The target is an ArsR family transcriptional regulator from Acidobacteriota, and the binder is a 75-residue minibinder.

Target sequence: MSSGEVEATAKAKPKRAIEVLRDRQGGMSKELKEYFNAQQKVRKALRGALQAGPKTVPQVAAETRIESSAVLWHLMAMRRYGEVTDGPEQDGYVLYRLKGA

Starting binder, the first parent sequence: SKKADPRLMRDAVRVLLETDSREGTIFLVSSLFGMNPERANEIVDVIAKGKDKKDSDEVLKKVEELLEEFEDEDN

This is the structural model for those sequences.
């Protein structure tokens, strides 16, 4: 209470300044950091699922409990940057594997 | 020229047939295959109509036809 009351001048105070910073920098650094951390947790889970061998998107989704569209997004991104390789098909889906695994 | 790998496009369509989110699907298609949101929406409409029929081969054929039309428009 004391710090908030001491700084309390008008209701349009620090939260307004934060919104301005978000607009100027394309988003809050805190929110961007949280988003990045969440994405890294997903990719870590996908790496874990693929450690035992190639898997399809539905297999990875079932093992990780991550939505299949999110699995697809991240696997395709990891493939574009060379971390994941696509392989043959299984049950109509592509098998993905970690490069060098 | 950058064009979608047919195997990866088929994989994406099969996965997206099982998703519930339409808005996320439009963003995903636009981003993964480098197309504007209007074209991505056409692809997503075909996928959405196919979910009721559960005929992934028919959906894939229609998506491939759309992609050919997009390439014809670009050339």
């Amino acid at each position: 209470m004391s710090s908030g009351e001491v700084e309390a001048t008008a209701k349009a105070k620090p939260k307004r300044a934060i919104e301005v910073l978000r607009d100027r920098q394309g988003g809050m650094s805190k929110e961007l950091k949280e988003y990045f951390n969440a994405q890294q947790k997903v990719r870590k889970a996908l790496r874990g699922a693929l450690q035992a061998g190639p898997k399809t998107v539905p297999q990875v989704a079932a093992e990780t409990r991550i939505e299949s569209s999110a699995v697809l997004w991240h696997l395709m991104a990891m493939r574009r940057y060379g971390e994941v390789t696509d392989g043959p098909e299984q049950d109509g889906y592509v098998l993905y594997r970690l490069k060098g695994a | 020229s950058k064009k979608a790998d047919p195997r990866l496009m088929r994989d994406a369509v099969r996965v997206l047939l099982e998703t519930d989110s339409r808005e996320g699907t439009i963003f995903l298609v636009s981003s993964l295959f480098g197309m504007n949101p209007e074209r991505a929406n056409e692809i997503v409409d075909v996928i959405a109509k196919g979910k009721d029929k559960k005929d992934s081969d028919e959906v894939l054929k229609k998506v491939e036809e759309l992609l050919e039309e997009f390439e014809d428009e670009d050339n």

Every structure and effect described here is computed by a structure prediction model, not measured, and may not reflect real binding.

Problem: Would you be so kind as to tell me whether the S31L mutant, with its swap in the binder's helix 2, binds the target more tightly or more loosely than the parent sequence does?

Solution: Much more loosely, according to the prediction, so S31 stays. In the parent sequence, the binder's S31 sits against the target's W73. With L31 the model finds no placement it trusts, so the new contacts can't be read. Leucine is larger and greasier than serine, and one inference is that the space beside W73 doesn't easily take the extra bulk.

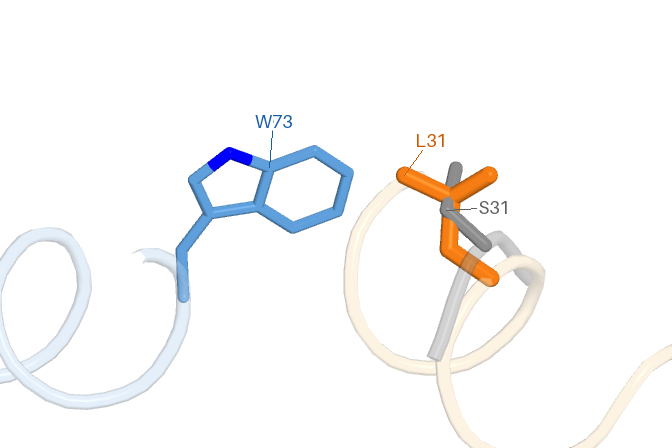
S31L, with the old side chain in gray, the new one in orange and the target's W73 in blue, the mutant laid onto the earlier design's pose. The close-ups each come from a single predicted structure, whose polar contacts are dashed; the description keeps to bonds found in a majority of the models.

Problem: Does R10N, a swap in the binder's helix 1, reduce the binder's affinity for the target?

Solution: Yes, predicted affinity drops by a large margin, and R10 is kept. The binder's R10 forms a salt bridge with the target's E89. Asparagine is polar but uncharged, and it is shorter, so it can't replace that salt bridge. This probably contributes to the loss, though the model is too unsure of the mutant's pose to show what N10 does instead.

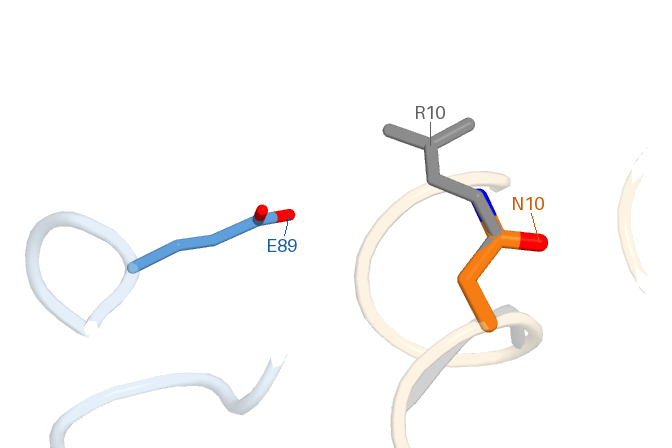
R10N, shown with the target's E89.

Problem: When you have a moment, I would like to know how the D11S, F27E double mutant compares with the parent sequence in its affinity for the target. D11 is in the binder's helix 1 and F27 in its helix 2.

Solution: It is predicted to outperform the parent sequence, and both swaps are carried forward. D11 hydrogen-bonds to the backbone of the target's V94 and to Y96, and packs against both residues. S11 keeps the bond to V94's backbone and touches Y93 and V94, but gives up Y96. F27 lies on the target's W73, while E27 hardly reaches it. Elsewhere, the binder's L8 loses M76 and L32 loses W73. On balance contacts are lost, so they don't explain the gain, and the two swaps can't be credited separately.

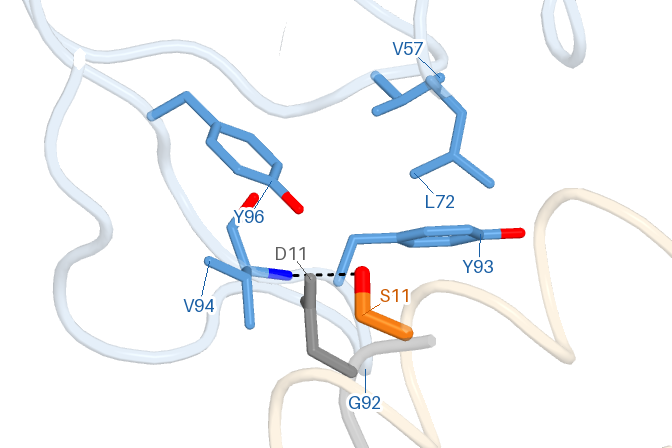
D11S, shown with the target's V57, L72, G92, Y93, V94 and Y96.

Problem: How would you describe the impact on binding of A12L and L16F, two swaps made together in the binder's helix 1?

Solution: Strongly negative, most likely, so neither is kept. In the parent sequence, the binder's A12 and L16 both rest against the target's L72. Both replacements are larger, and the model no longer settles on a pose it trusts. Crowding around L72 is a reasonable inference, but the pair doesn't reveal which swap does the harm.

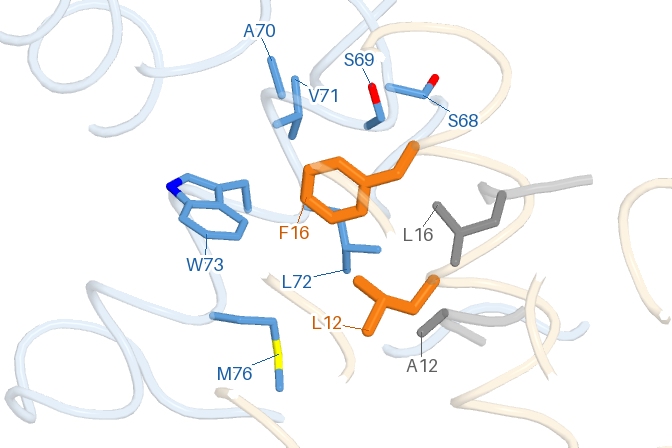
A12L and L16F, shown with the target's S68, S69, A70, V71, L72, W73 and M76, the mutant laid onto the earlier design's pose.

Problem: Is the E58P mutant, changed in the binder's helix 4, worth synthesizing if my goal is tighter predicted binding?

Solution: Yes, likely worth it: the model expects an improvement, and P58 joins the parent sequence. Neither E58 nor P58 has a lasting contact with the target. The differences appear elsewhere in the binder, where L8 packs on M76, L32 packs on W73 and L16 packs on S69. These extra contacts fit the better result, but they don't show how a distant proline would bring them about.

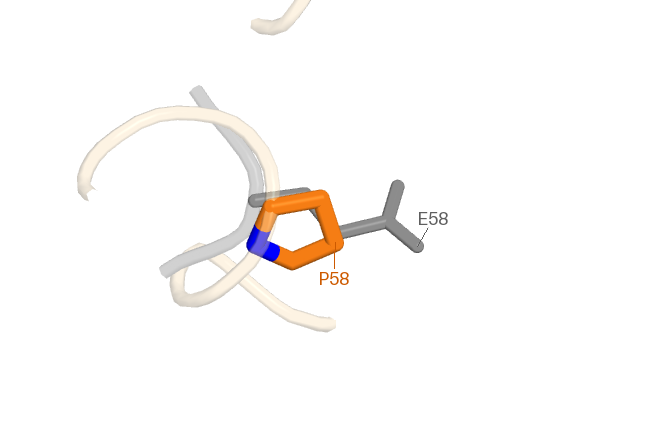
E58P, with the old binder laid onto the new pose and no target residue close enough to be drawn.

Problem: Would you be so kind as to tell me whether the L32E mutant, altered in the binder's helix 2, binds the target more tightly or more loosely than the parent sequence does?

Solution: More loosely, by the model's estimate, and L32 remains. The binder's L32 packs against the target's L72, W73 and M76. E32 keeps only M76 from that set and adds a salt bridge with R80. Nearby, L28 gains L72 and the backbone of S31 hydrogen-bonds to R80, while S31 loses its packing on W73. The likely reason is that a charged side chain suits this largely hydrophobic patch poorly, and the new salt bridge doesn't make up for it.

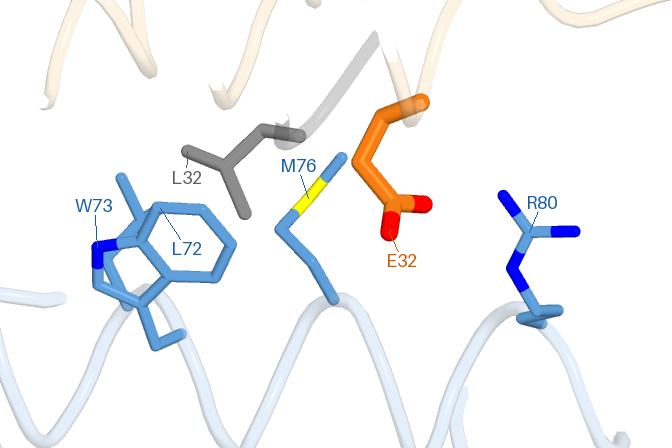
L32E, shown with the target's L72, W73, M76 and R80.

Problem: Does L32V, at the same place in the binder's helix 2, reduce the binder's affinity for the target?

Solution: Yes, and the predicted drop is large, so L32 stays in place. V32 is still hydrophobic and still touches the target's W73 and M76, but it no longer reaches L72. The binder's L28 and S31 also lose their packing on W73. Valine is smaller than leucine, so the simplest inference is that it fills the patch less completely.

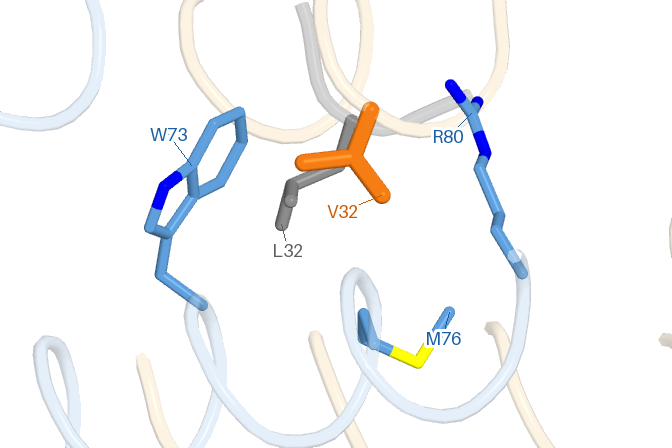
L32V, shown with the target's W73, M76 and R80, the old binder laid onto the new pose.

Problem: When you have a moment, I would like to know how the V15I mutant, with its swap in the binder's helix 1, compares with the parent sequence in its affinity for the target.

Solution: The model expects it to match the parent sequence closely, and V15 is retained. Both V15 and I15 pack on the target's V57, S68, L72 and Y93. Isoleucine is only slightly larger and similarly hydrophobic, which fits a result that hardly moves.

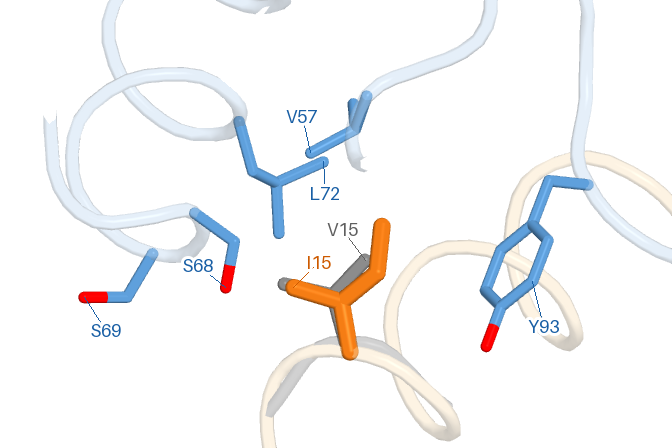
V15I, shown with the target's V57, S68, S69, L72 and Y93, the old binder laid onto the new pose.

Problem: How would you describe the impact on binding of L8Q, a swap in the binder's helix 1?

Solution: Negative, most likely, so L8 is kept. The binder's L8 packs on the target's M76, R79, D86 and Y96. Q8 hydrogen-bonds to D86 and Y96 and packs on R79 and V94, but loses M76. A plausible reading is that the polar side chain gains hydrogen bonds at the cost of hydrophobic packing, and that the exchange doesn't pay.

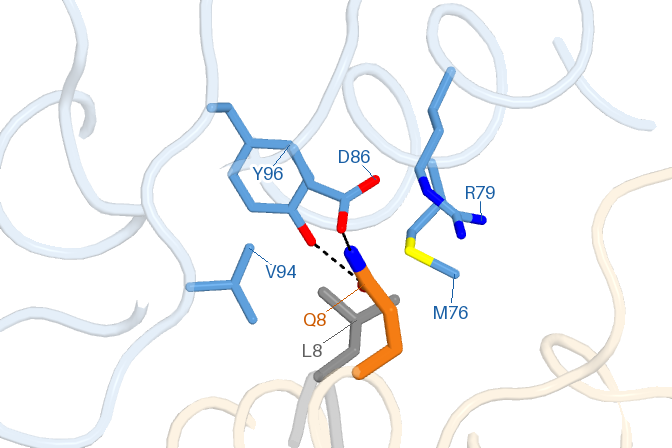
L8Q, shown with the target's M76, R79, D86, V94 and Y96.

Problem: Is the A4R mutant, changed in the loop before the binder's helix 1, worth synthesizing if my goal is tighter predicted binding?

Solution: Yes, likely worth it, since the model favors it over the parent sequence, and R4 is carried forward. Neither A4 nor R4 has a lasting contact with the target, so direct contacts don't explain the gain. The added positive charge might be helped from a distance by the target's acidic residues, but nothing here confirms that.

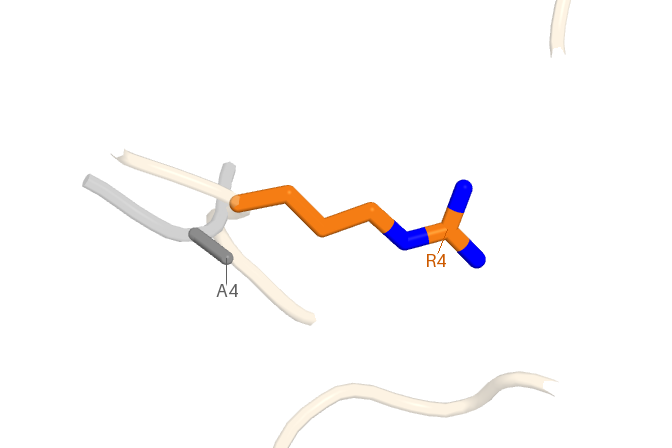
A4R, with no target residue close enough to be drawn.

Problem: The parent sequence now includes R4. Would you be so kind as to tell me whether the V15I, L28I double mutant, changed in the binder's helices 1 and 2, binds the target more tightly or more loosely than it does?

Solution: Much more loosely, as far as the model can tell, and neither swap is kept. I15 touches the same target residues as V15: V57, S68, L72 and Y93. I28 trades L28's packing on the target's A12 and W73 for packing on S69. Elsewhere, the binder's L8 loses R79, R10 loses its hydrogen bond to the backbone of G92, and L16 loses S69. These losses fit the result, but the pair doesn't show which swap is to blame.

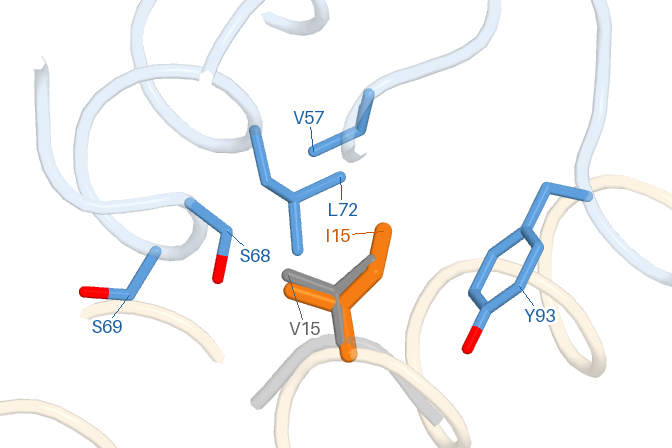
V15I from the double mutant, shown with the target's V57, S68, S69, L72 and Y93.

Problem: Does L32M, in the binder's helix 2, reduce the binder's affinity for the target?

Solution: Yes, the model predicts a large decrease, and L32 stays. M32 still packs on the target's L72 and M76 but loses W73. The binder's R10 also loses its bond to G92's backbone, L16 loses S69 and F33 loses M76. Methionine is hydrophobic too, so greasiness alone doesn't seem to be enough; leucine's shape may matter for touching all three residues at once.

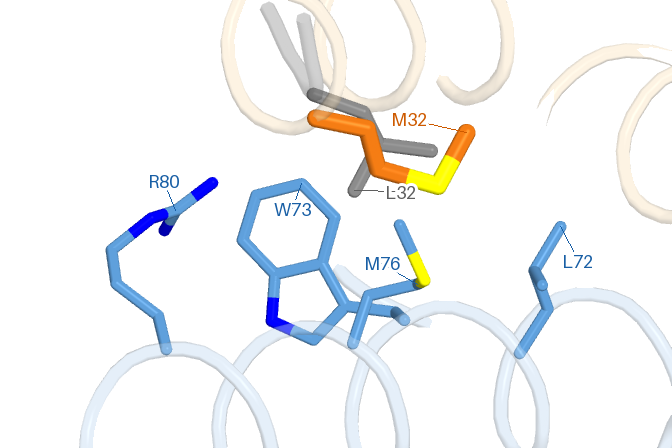
L32M, shown with the target's L72, W73, M76 and R80.

Problem: When you have a moment, I would like to know how the G34D mutant, altered in the loop after the binder's helix 2, compares with the parent sequence in its affinity for the target.

Solution: It is predicted to fall far short, so G34 remains. Neither G34 nor D34 has a lasting contact with the target. The visible losses are the binder's R10 from G92's backbone, L16 from S69 and F33 from M76. Replacing glycine, the smallest and most flexible residue, may disturb the loop, but the contacts can't settle that.

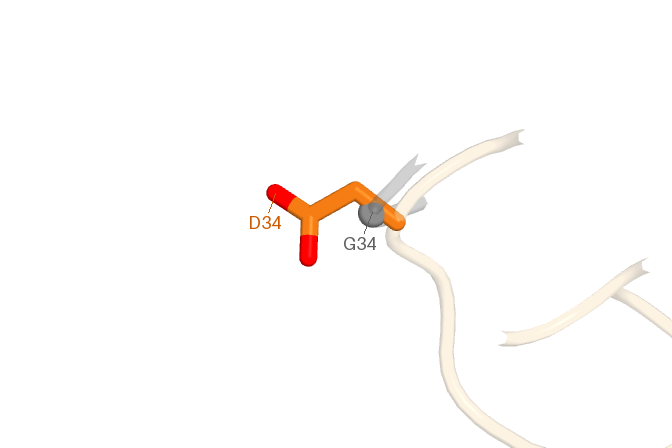
G34D, with no target residue close enough to be drawn.

Problem: How would you describe the impact on binding of V15I made alone in the binder's helix 1, now that the parent sequence carries R4?

Solution: Strongly negative, most likely, and V15 is kept. I15 again packs on the target's V57, S68, L72 and Y93, just as V15 does. What disappears is nearby: the binder's R10 loses its bond to G92's backbone, and L16 loses both S69 and L72. The same swap is predicted to be neutral without R4, so the contacts at position 15 don't explain the result, and the effect seems to depend on the rest of the sequence.

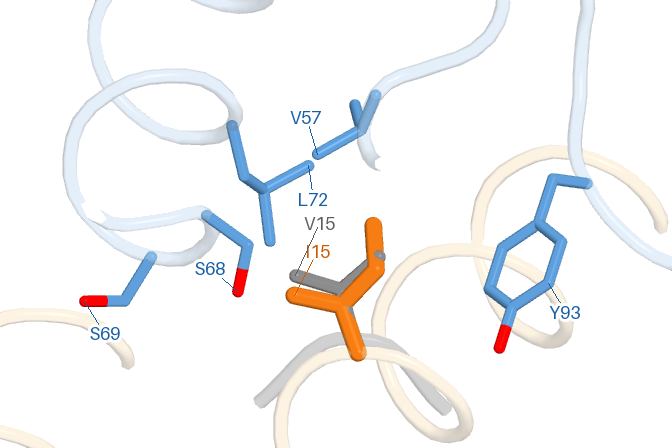
V15I, shown with the target's V57, S68, S69, L72 and Y93.

Problem: Is the T25F mutant, changed in the binder's helix 2, worth synthesizing if my goal is tighter predicted binding?

Solution: No, it probably binds much worse, and T25 stays. T25 has no lasting contact with the target, and F25 only grazes S69. Around it, the binder's T19 gains S69, L28 gains L72 and S31 gains a hydrogen bond to R80. Against that, L8 loses R79, R10 loses G92's backbone and L16 loses S69. It may be that a large aromatic ring with so little to pack against brings no benefit of its own.

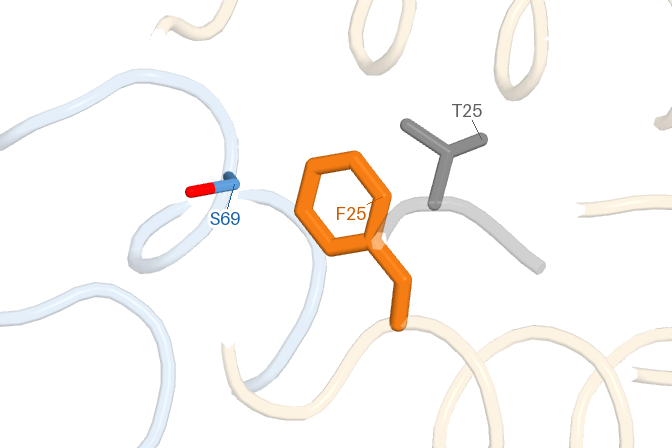
T25F, shown with the target's S69.

Problem: Would you be so kind as to tell me whether the G24L, D57E double mutant, changed in the binder's helices 2 and 4, binds the target more tightly or more loosely than the parent sequence does?

Solution: Much more loosely, the model suggests, so both swaps are dropped. L24 only brushes the target's S69, and position 57 has no lasting contact before or after. The binder's L28 gains S69, but L16 loses it, and R10 loses both its salt bridge with E89 and its bond to G92's backbone. Losing R10's charged contact fits the poor result, though which swap causes it stays open.

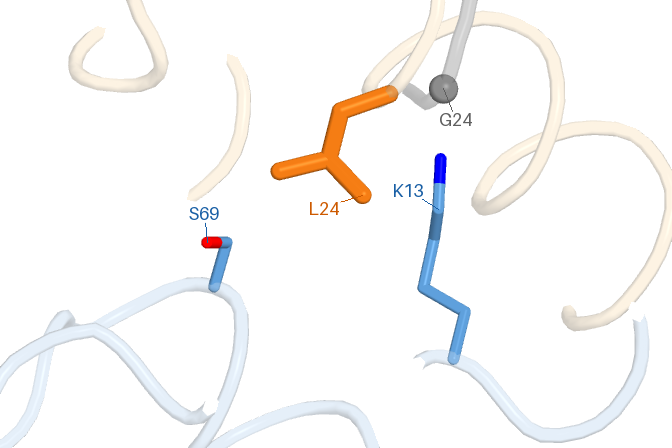
G24L, shown with the target's K13 and S69, the old binder laid onto the new pose.

Problem: Does L8Q, made in the binder's helix 1 with R4 present, reduce the binder's affinity for the target?

Solution: Yes, with a large predicted decrease, and L8 is retained. Here L8 packs on the target's M76, R79, D86, V94 and Y96. Q8 keeps M76 and Y96 and hydrogen-bonds to D86 and Y96, but its packing on R79 and V94 is gone. The binder's R10 also loses G92's backbone, and L16 loses S69. As without R4, hydrogen bonds appear to be a poor substitute for leucine's broader packing.

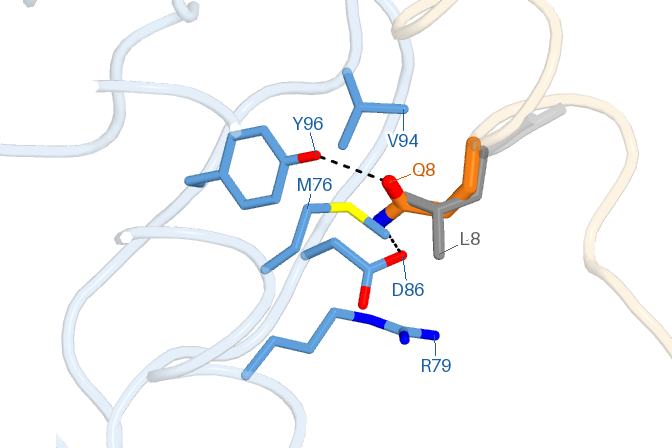
L8Q, shown with the target's M76, R79, D86, V94 and Y96.

Problem: When you have a moment, I would like to know how the R14K, S31L double mutant, changed in the binder's helices 1 and 2, compares with the parent sequence in its affinity for the target.

Solution: It is expected to fall far short, so R14 and S31 both stay. K14 still packs on the target's G92 and Y93, but its hydrogen bond moves from G92's backbone to D91's. L31 packs on W73 and also on R80. The binder's L28 gains L72, while R10 loses G92's backbone, A12 loses L72 and L16 loses S69. S31L is also predicted to be harmful by itself, so this pair says little about R14K.

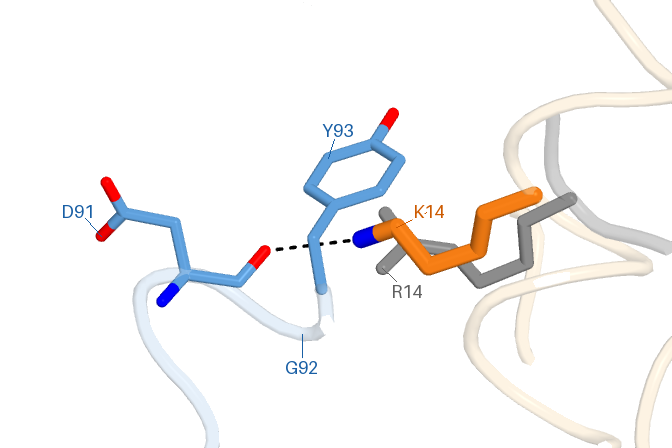
R14K, shown with the target's D91, G92 and Y93.

The best design overall is therefore the parent sequence last updated by A4R. It carries D11S, F27E, E58P and A4R, and is predicted to bind far better than the starting binder.

Final binder: SKKRDPRLMRSAVRVLLETDSREGTIELVSSLFGMNPERANEIVDVIAKGKDKKDSDPVLKKVEELLEEFEDEDN

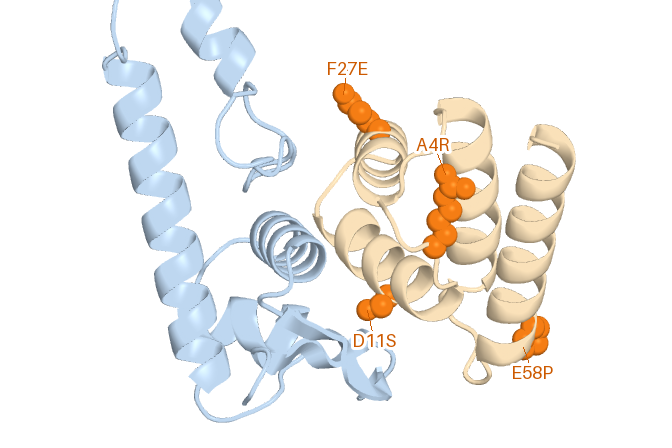
The whole final complex, with the target in pale blue, the binder in pale orange and the side chains that differ from the start as orange spheres.

What does this target want from a binder? The predictions favor two helices with different jobs. On helix 1, position 8 calls for a broad hydrophobic side chain against the target's M76, R79, V94 and Y96; glutamine does worse there in both settings. Position 10 calls for a positive charge to meet E89. Position 11 works as serine, bonded to V94's backbone, though that swap is tested only alongside F27E. R14 holds G92's backbone and packs on Y93, and its replacement by lysine is never tested alone. Position 15 suits valine; isoleucine is neutral in one parent sequence and harmful in another. A12 and L16 pack near L72, and enlarging both together is best avoided.

On helix 2, position 32 wants leucine itself, touching L72, W73 and M76; glutamate, valine and methionine all lose part of that contact and all do worse. Position 31 wants to stay small beside W73. L28 also packs there, but its swap to isoleucine is tested only in a pair.

Positions away from the contacts matter too. The predictions favor R4 and P58, and they disfavor aspartate at position 34 and phenylalanine at position 25, for reasons the contacts don't make clear. Many of the weaker mutants also lose R10's bond to G92's backbone and L16's packing on S69, so those two contacts are worth checking in any new design, whether they are a cause or only a symptom.